Student: The target is nucleoside 2-deoxyribosyltransferase from Bacteroidales: MARVYVASSWSNEYQPQIVAFLRERGHEVYDFRNPERKTDFRWSQISGNWERMEMDEYLDALEHPLAEAGFGADFEAMRQADVCVLVLPCGASAHSEAGWMKGAGKKVIVFQNRPQRPELMYKLFDGIFPMAADVARFLKEFDRFNNDLKTV

The starting design is an antibody Fv: VH: QVQLQESGPGLVKPSETLSLTCTVSGGESIYLRLSWIRQPPGKGLEWIGYISVLGRTKYNPSLKSRVTISVDTAKNQFSLNLNSVTAADTAVYYCARYTFTAKWSKNSSDITYVWGQGTPVTVSS VL: DIVMTQSPLSLPVTPGEPASMSCRSSQSLRLSNGDNSLDWYLQKPGQSPQLLIYLASNRTSGVSDRFSGSGSGTNFTLKISRVEAEDVGVYYCMQNIKGPYTFGPGTKVDIK

How does it sit?

Tutor: Every structure and outcome here is computed, not measured. Numbering runs sequentially along each chain. Heavy-chain CDR-H3 lies along a target helix and nestles Trp104 between that helix and neighbouring strands. CDR-H1 covers target Phe71 and Phe75, CDR-H2 meets the acidic target residues Asp60 and Glu63, and light-chain CDR-L1 reaches target Gln45 and His64.

Student: What happens with heavy-chain S108T and light-chain L31F?

Tutor: Heavy-chain Ser108 grazes target Tyr30 and Arg37, while light-chain Leu31 rests against target His64. Predicted affinity increases, and both swaps are kept. The threonine stays peripheral, but the phenylalanine adds target Leu66, and heavy-chain Glu28 reaches target Arg79. The broader ring plausibly helps, though neither swap is tested alone.

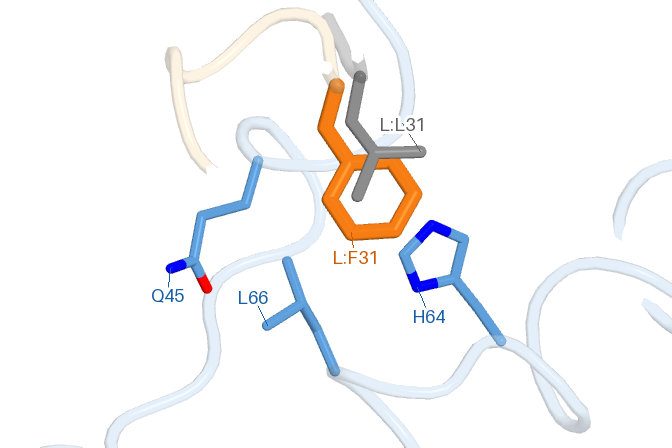
Light-chain L31F is shown with the old side chain gray, the new one orange, and target Gln45, His64 and Leu66 blue. The close-ups each come from a single predicted structure, whose polar contacts are dashed; the text goes by what most predictions agree on, which may be fewer bonds.

Student: What about heavy-chain L32F and K58Y with light-chain Y54W?

Tutor: The leucine contacts target Glu68 and Phe71, the lysine forms salt bridges with target Asp60 and Glu63, and the tyrosine skims target Lys38. Predicted affinity hardly moves, so none is kept. The new rings all find contacts, but those salt bridges vanish and heavy-chain Tyr50 loses target Glu63. Gains and losses may cancel.

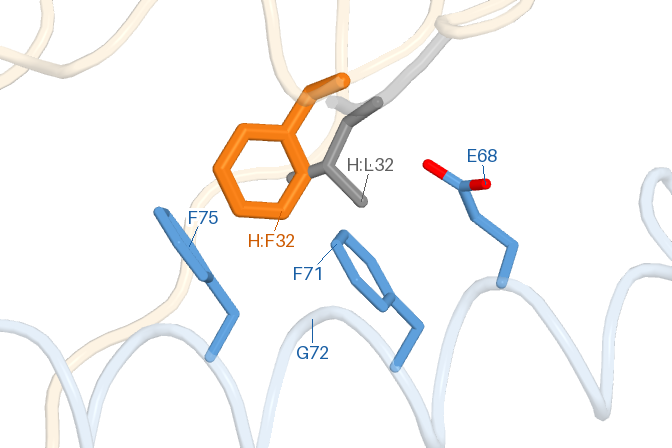
Heavy-chain L32F appears with target Glu68, Phe71, Gly72 and Phe75.

Student: And heavy-chain Y31V, L54F and S109Y?

Tutor: The tyrosine covers target Phe71 and Phe75 and hydrogen-bonds to target Trp100. The leucine brushes target Leu59 and Leu62, and the serine bonds to target Ala73's backbone. The predicted effect is neutral, leaving the best design so far unchanged. Valine retains only target Phe71, perhaps offset by the new rings meeting target Leu59 and Thr39.

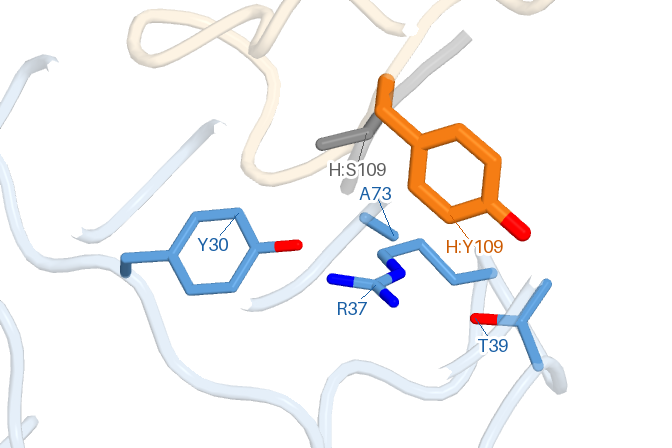
Heavy-chain S109Y appears with target Tyr30, Arg37, Thr39 and Ala73.

Student: How do heavy-chain Y50M and W104M fare with light-chain L55N?

Tutor: The tyrosine hydrogen-bonds to target Glu63, the tryptophan fills a pocket including target Tyr30, Ala77 and Gln80, and the leucine touches target Leu66. Predicted affinity decreases. This design cannot be placed reliably on the target, so contacts cannot explain the result.

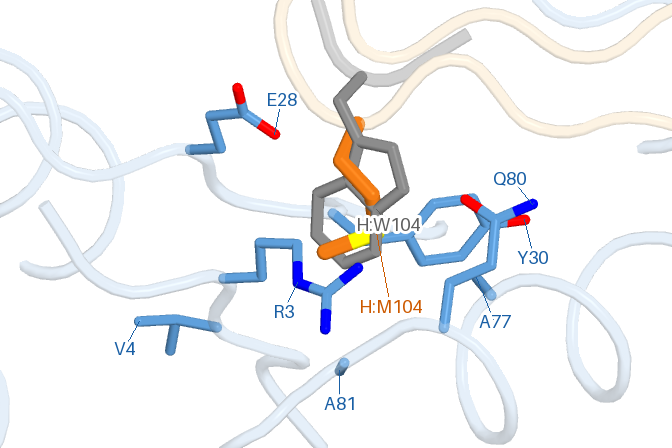
Heavy-chain W104M is drawn with target residues including Tyr30, Ala77 and Gln80.

Student: What does heavy-chain K106Q do alone?

Tutor: The lysine side chain only grazes target Asn34. Predicted affinity is essentially unchanged, and lysine stays. Glutamine makes the same glancing contact, suggesting the charge matters little.

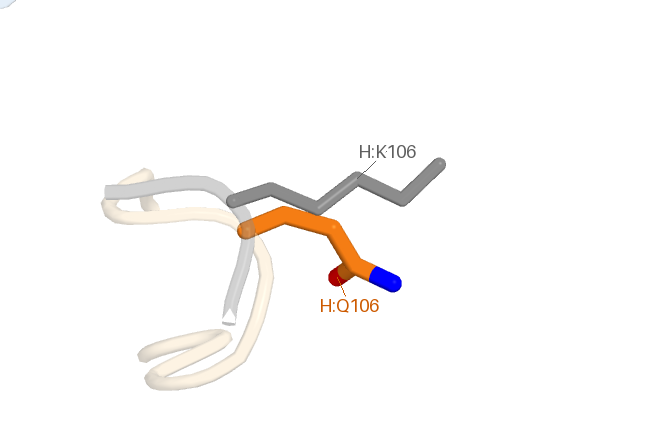
Heavy-chain K106Q is shown with no target residue near enough to draw.

Student: And heavy-chain A102V?

Tutor: The alanine scarcely reaches target Glu76, Ala77 and Gln80. Predicted affinity increases greatly, making this the best design so far. Valine presses against target Tyr30, Glu76 and Ala77. Its two extra methyl groups probably fill a gap, outweighing lost contact with target Arg79 and a lost hydrogen bond to target Ala73.

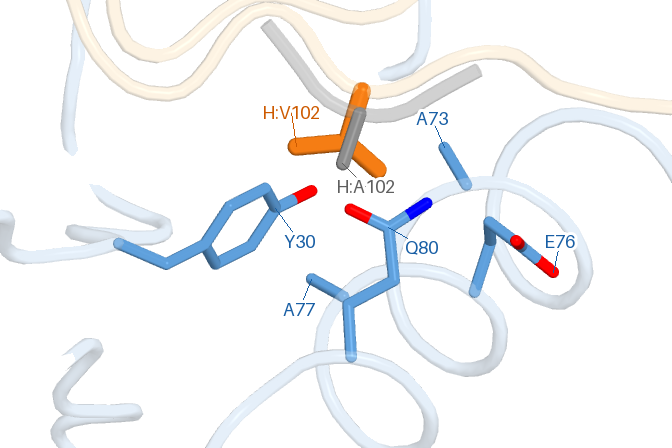
Heavy-chain A102V appears with target Tyr30, Ala73, Glu76, Ala77 and Gln80.

Student: What follows from heavy-chain Y50F and F100V?

Tutor: The tyrosine bonds to target Glu63, and the phenylalanine lies across target Ala69, Gly72, Ala73 and Glu76. The predicted effect is negative. Lacking a hydroxyl, heavy-chain Phe50 loses that hydrogen bond, while the valine reaches only target Gly72 and Ala73. Either loss could be responsible.

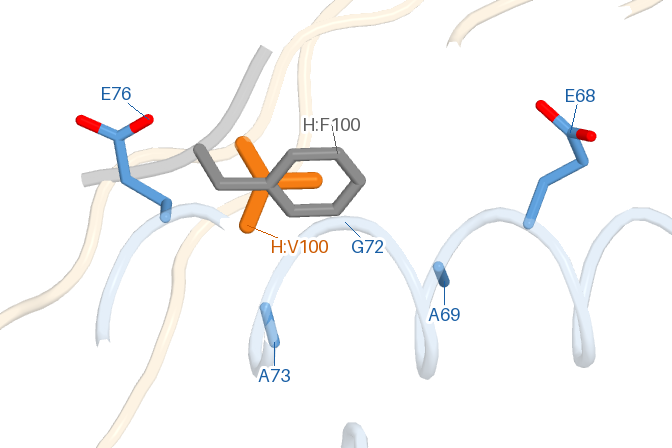
Heavy-chain F100V appears with target Glu68, Ala69, Gly72, Ala73 and Glu76.

Student: Suppose the swaps are heavy-chain F100Y and S105K with light-chain D35E?

Tutor: The phenylalanine covers that same helix face, the serine skims target Glu28, and the aspartate brushes target Leu66. The predicted effect is positive, and all three carry forward. Tyrosine covers target Ala69, Gly72 and Ala73, lysine remains marginal, and glutamate has no lasting contact. Heavy-chain Glu28 regains target Arg79, but the contacts offer no clear cause.

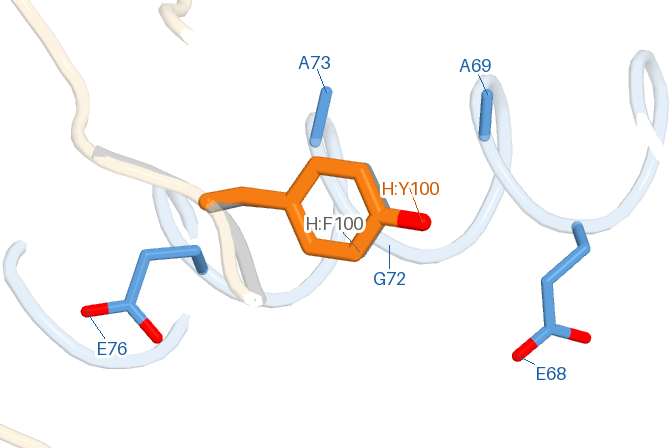
Heavy-chain F100Y is drawn beside target Glu68, Ala69, Gly72, Ala73 and Glu76.

Student: What about heavy-chain Y50W and Y100R?

Tutor: The first tyrosine bonds to target Glu63, and the second covers target Ala69, Gly72 and Ala73. Predicted affinity decreases sharply. Tryptophan touches target Glu63 without the hydrogen bond, and arginine trades target Ala69 for Glu76. A flexible, charged side chain may suit this flat patch poorly, though either swap could contribute.

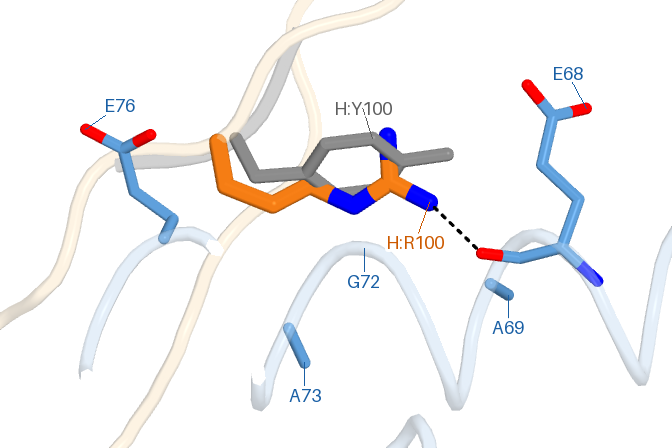
Heavy-chain Y100R appears with target Glu68, Ala69, Gly72, Ala73 and Glu76.

Student: And heavy-chain Y100P with V102I?

Tutor: The tyrosine lies on that flat patch, and the valine against target Tyr30, Glu76 and Ala77. The predicted effect is strongly negative. Isoleucine keeps valine's partners and adds target Ala73, whereas proline touches only target Gly72 and Glu76. Proline removes the aromatic face and may distort the loop, but crowding by isoleucine is also possible.

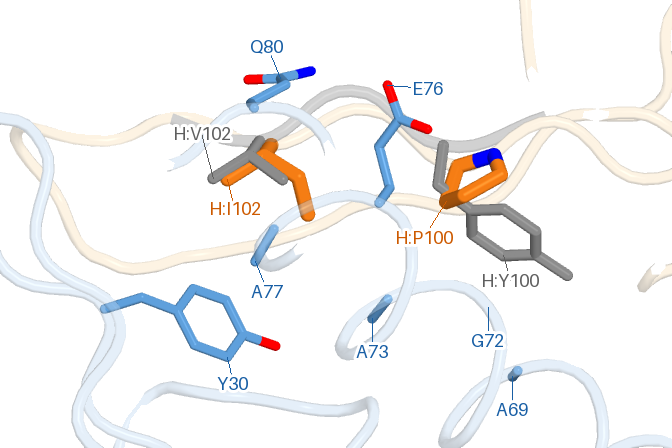
Heavy-chain V102I and Y100P appear with target residues including Tyr30, Gly72, Ala73 and Glu76.

Student: How does heavy-chain D110T do with light-chain E35D and G99K?

Tutor: None of the original residues contacts the target consistently. Predicted affinity decreases. The threonine makes no stable contact either, while the aspartate grazes target Leu66 and the lysine target Glu63. These faint contacts do not explain the decline.

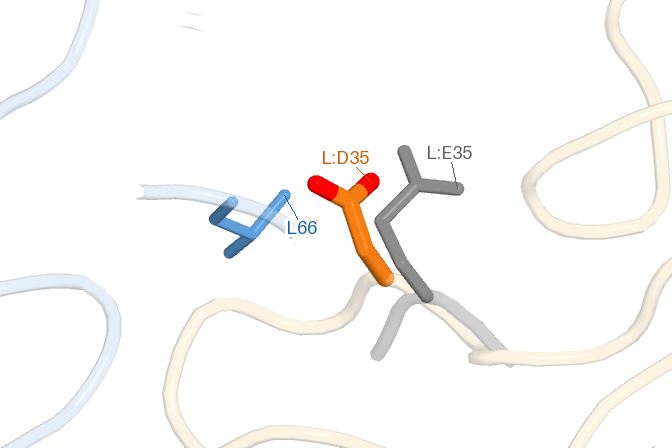
Light-chain E35D is shown with target Leu66.

Student: What if light-chain E35D and G99K come with light-chain N96T instead?

Tutor: Of the original residues, only the asparagine touches the target, lightly, at Pro65. Again the predicted effect is negative. Threonine keeps that touch, and the other two graze as before. The shared swaps are suspects, but their effects cannot be separated.

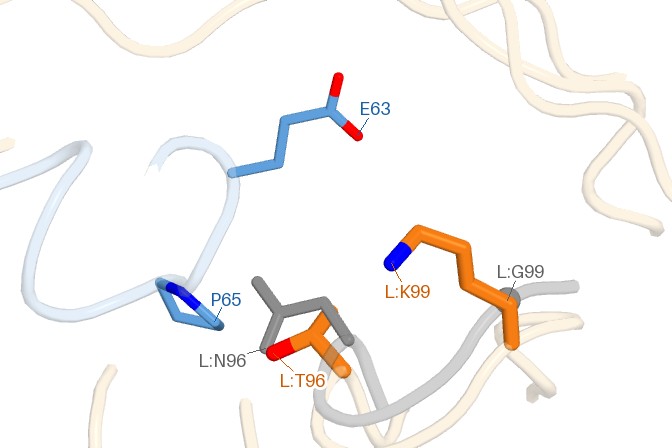
Light-chain N96T and G99K appear with target Glu63 and Pro65.

Student: And heavy-chain I111Q alone?

Tutor: The isoleucine leans on target Thr39. Predicted affinity holds about level, so isoleucine stays. Glutamine leaves that contact and skims target Ala69, while heavy-chain Ser109 regains target Ala73, possibly compensating.

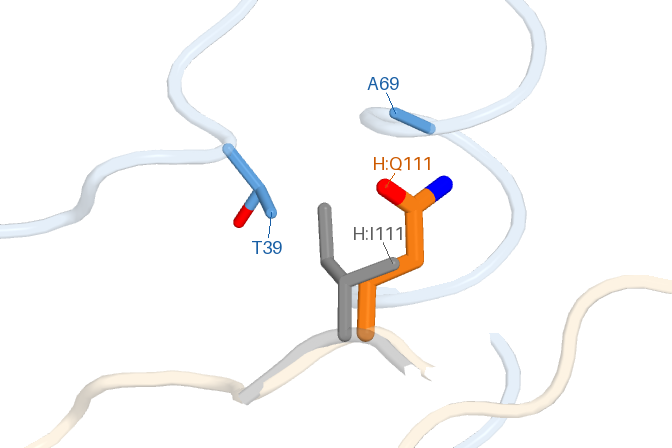
Heavy-chain I111Q appears with target Thr39 and Ala69.

Student: What does heavy-chain W104L do?

Tutor: The tryptophan contacts target Arg3, Val4, Glu28, Val29, Tyr30, Ala77, Gln80 and Ala81, hydrogen-bonding to that glutamine. Predicted affinity decreases. Leucine loses the hydrogen bond along with target Val4, Glu28, Val29 and Ala81. It seems too small for the pocket, even though its neighbours gain some contacts.

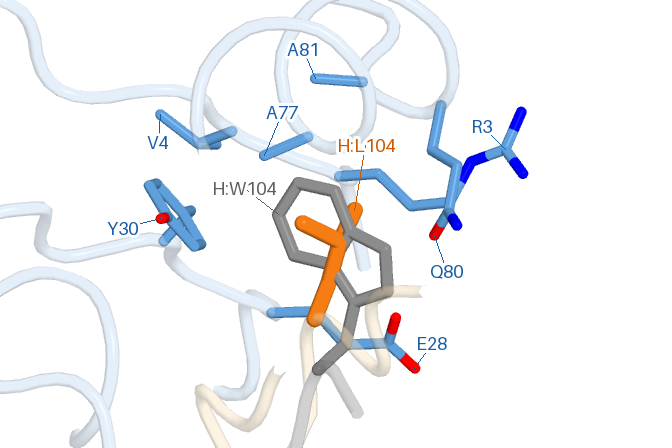
Heavy-chain W104L is drawn with target residues including Arg3, Tyr30, Ala77 and Gln80.

Student: And heavy-chain T108N with light-chain F31S?

Tutor: The threonine brushes target Asn34, Glu36 and Arg37, and the phenylalanine covers target His64, Pro65 and Leu66. The predicted effect is negative. Asparagine settles against target Arg37, but serine hardly reaches the ring's former patch. Losing that nonpolar cover is a likely cause, though the swaps are not separated.

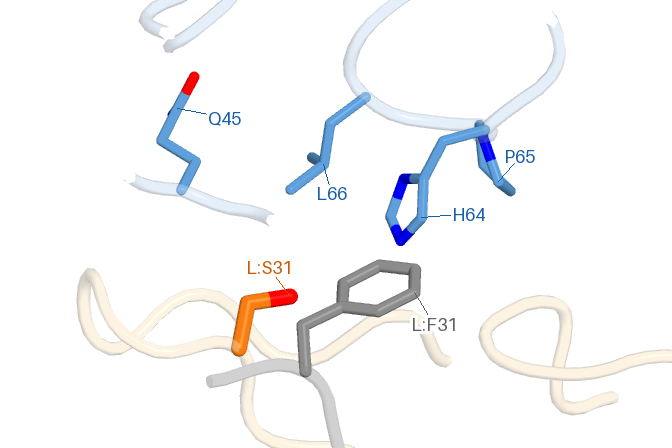
Light-chain F31S appears with target Gln45, His64, Pro65 and Leu66.

Student: Which design is best overall?

Tutor: It carries heavy-chain F100Y, A102V, S105K and S108T with light-chain L31F and D35E: VH: QVQLQESGPGLVKPSETLSLTCTVSGGESIYLRLSWIRQPPGKGLEWIGYISVLGRTKYNPSLKSRVTISVDTAKNQFSLNLNSVTAADTAVYYCARYTYTVKWKKNTSDITYVWGQGTPVTVSS VL: DIVMTQSPLSLPVTPGEPASMSCRSSQSLRFSNGENSLDWYLQKPGQSPQLLIYLASNRTSGVSDRFSGSGSGTNFTLKISRVEAEDVGVYYCMQNIKGPYTFGPGTKVDIK

Its predicted affinity is far above the starting design's, and its modelled interface is moderately confident.

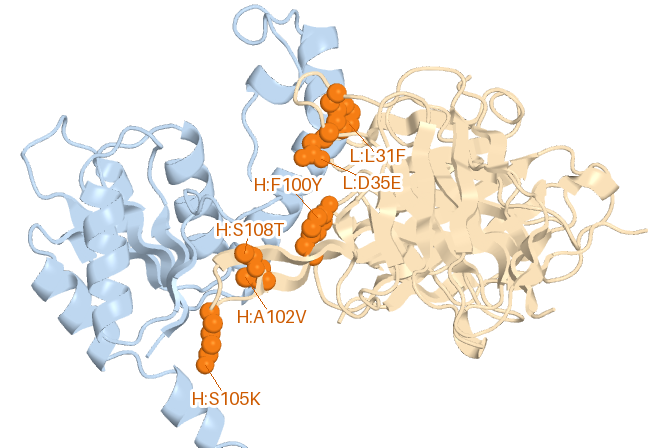
The final complex shows the target pale blue, the binder pale orange, and side chains that differ from the start as orange spheres.

Student: So what does this target want from a binder?

Tutor: The predictions favor close packing by heavy-chain CDR-H3. The clearest evidence, from single swaps, supports its Val102 against target Tyr30, Glu76 and Ala77, and its large Trp104 in the pocket between helix and strands.

Combined swaps suggest an aromatic ring at heavy-chain position 100, where the small target residues Ala69, Gly72 and Ala73 leave room, and another at light-chain position 31 over target His64 to Leu66. They also favor heavy-chain Tyr50, whose hydroxyl bonds to target Glu63, in the acidic patch where heavy-chain Arg56 forms salt bridges.

Heavy-chain positions 106 and 111 tolerate glutamine, and extra rings elsewhere bring no automatic gain. The predictions argue against pairing light-chain Asp35 with Lys99, putting arginine or proline at heavy-chain position 100, and shrinking the aromatic residues at heavy-chain positions 100 and 104 or light-chain position 31.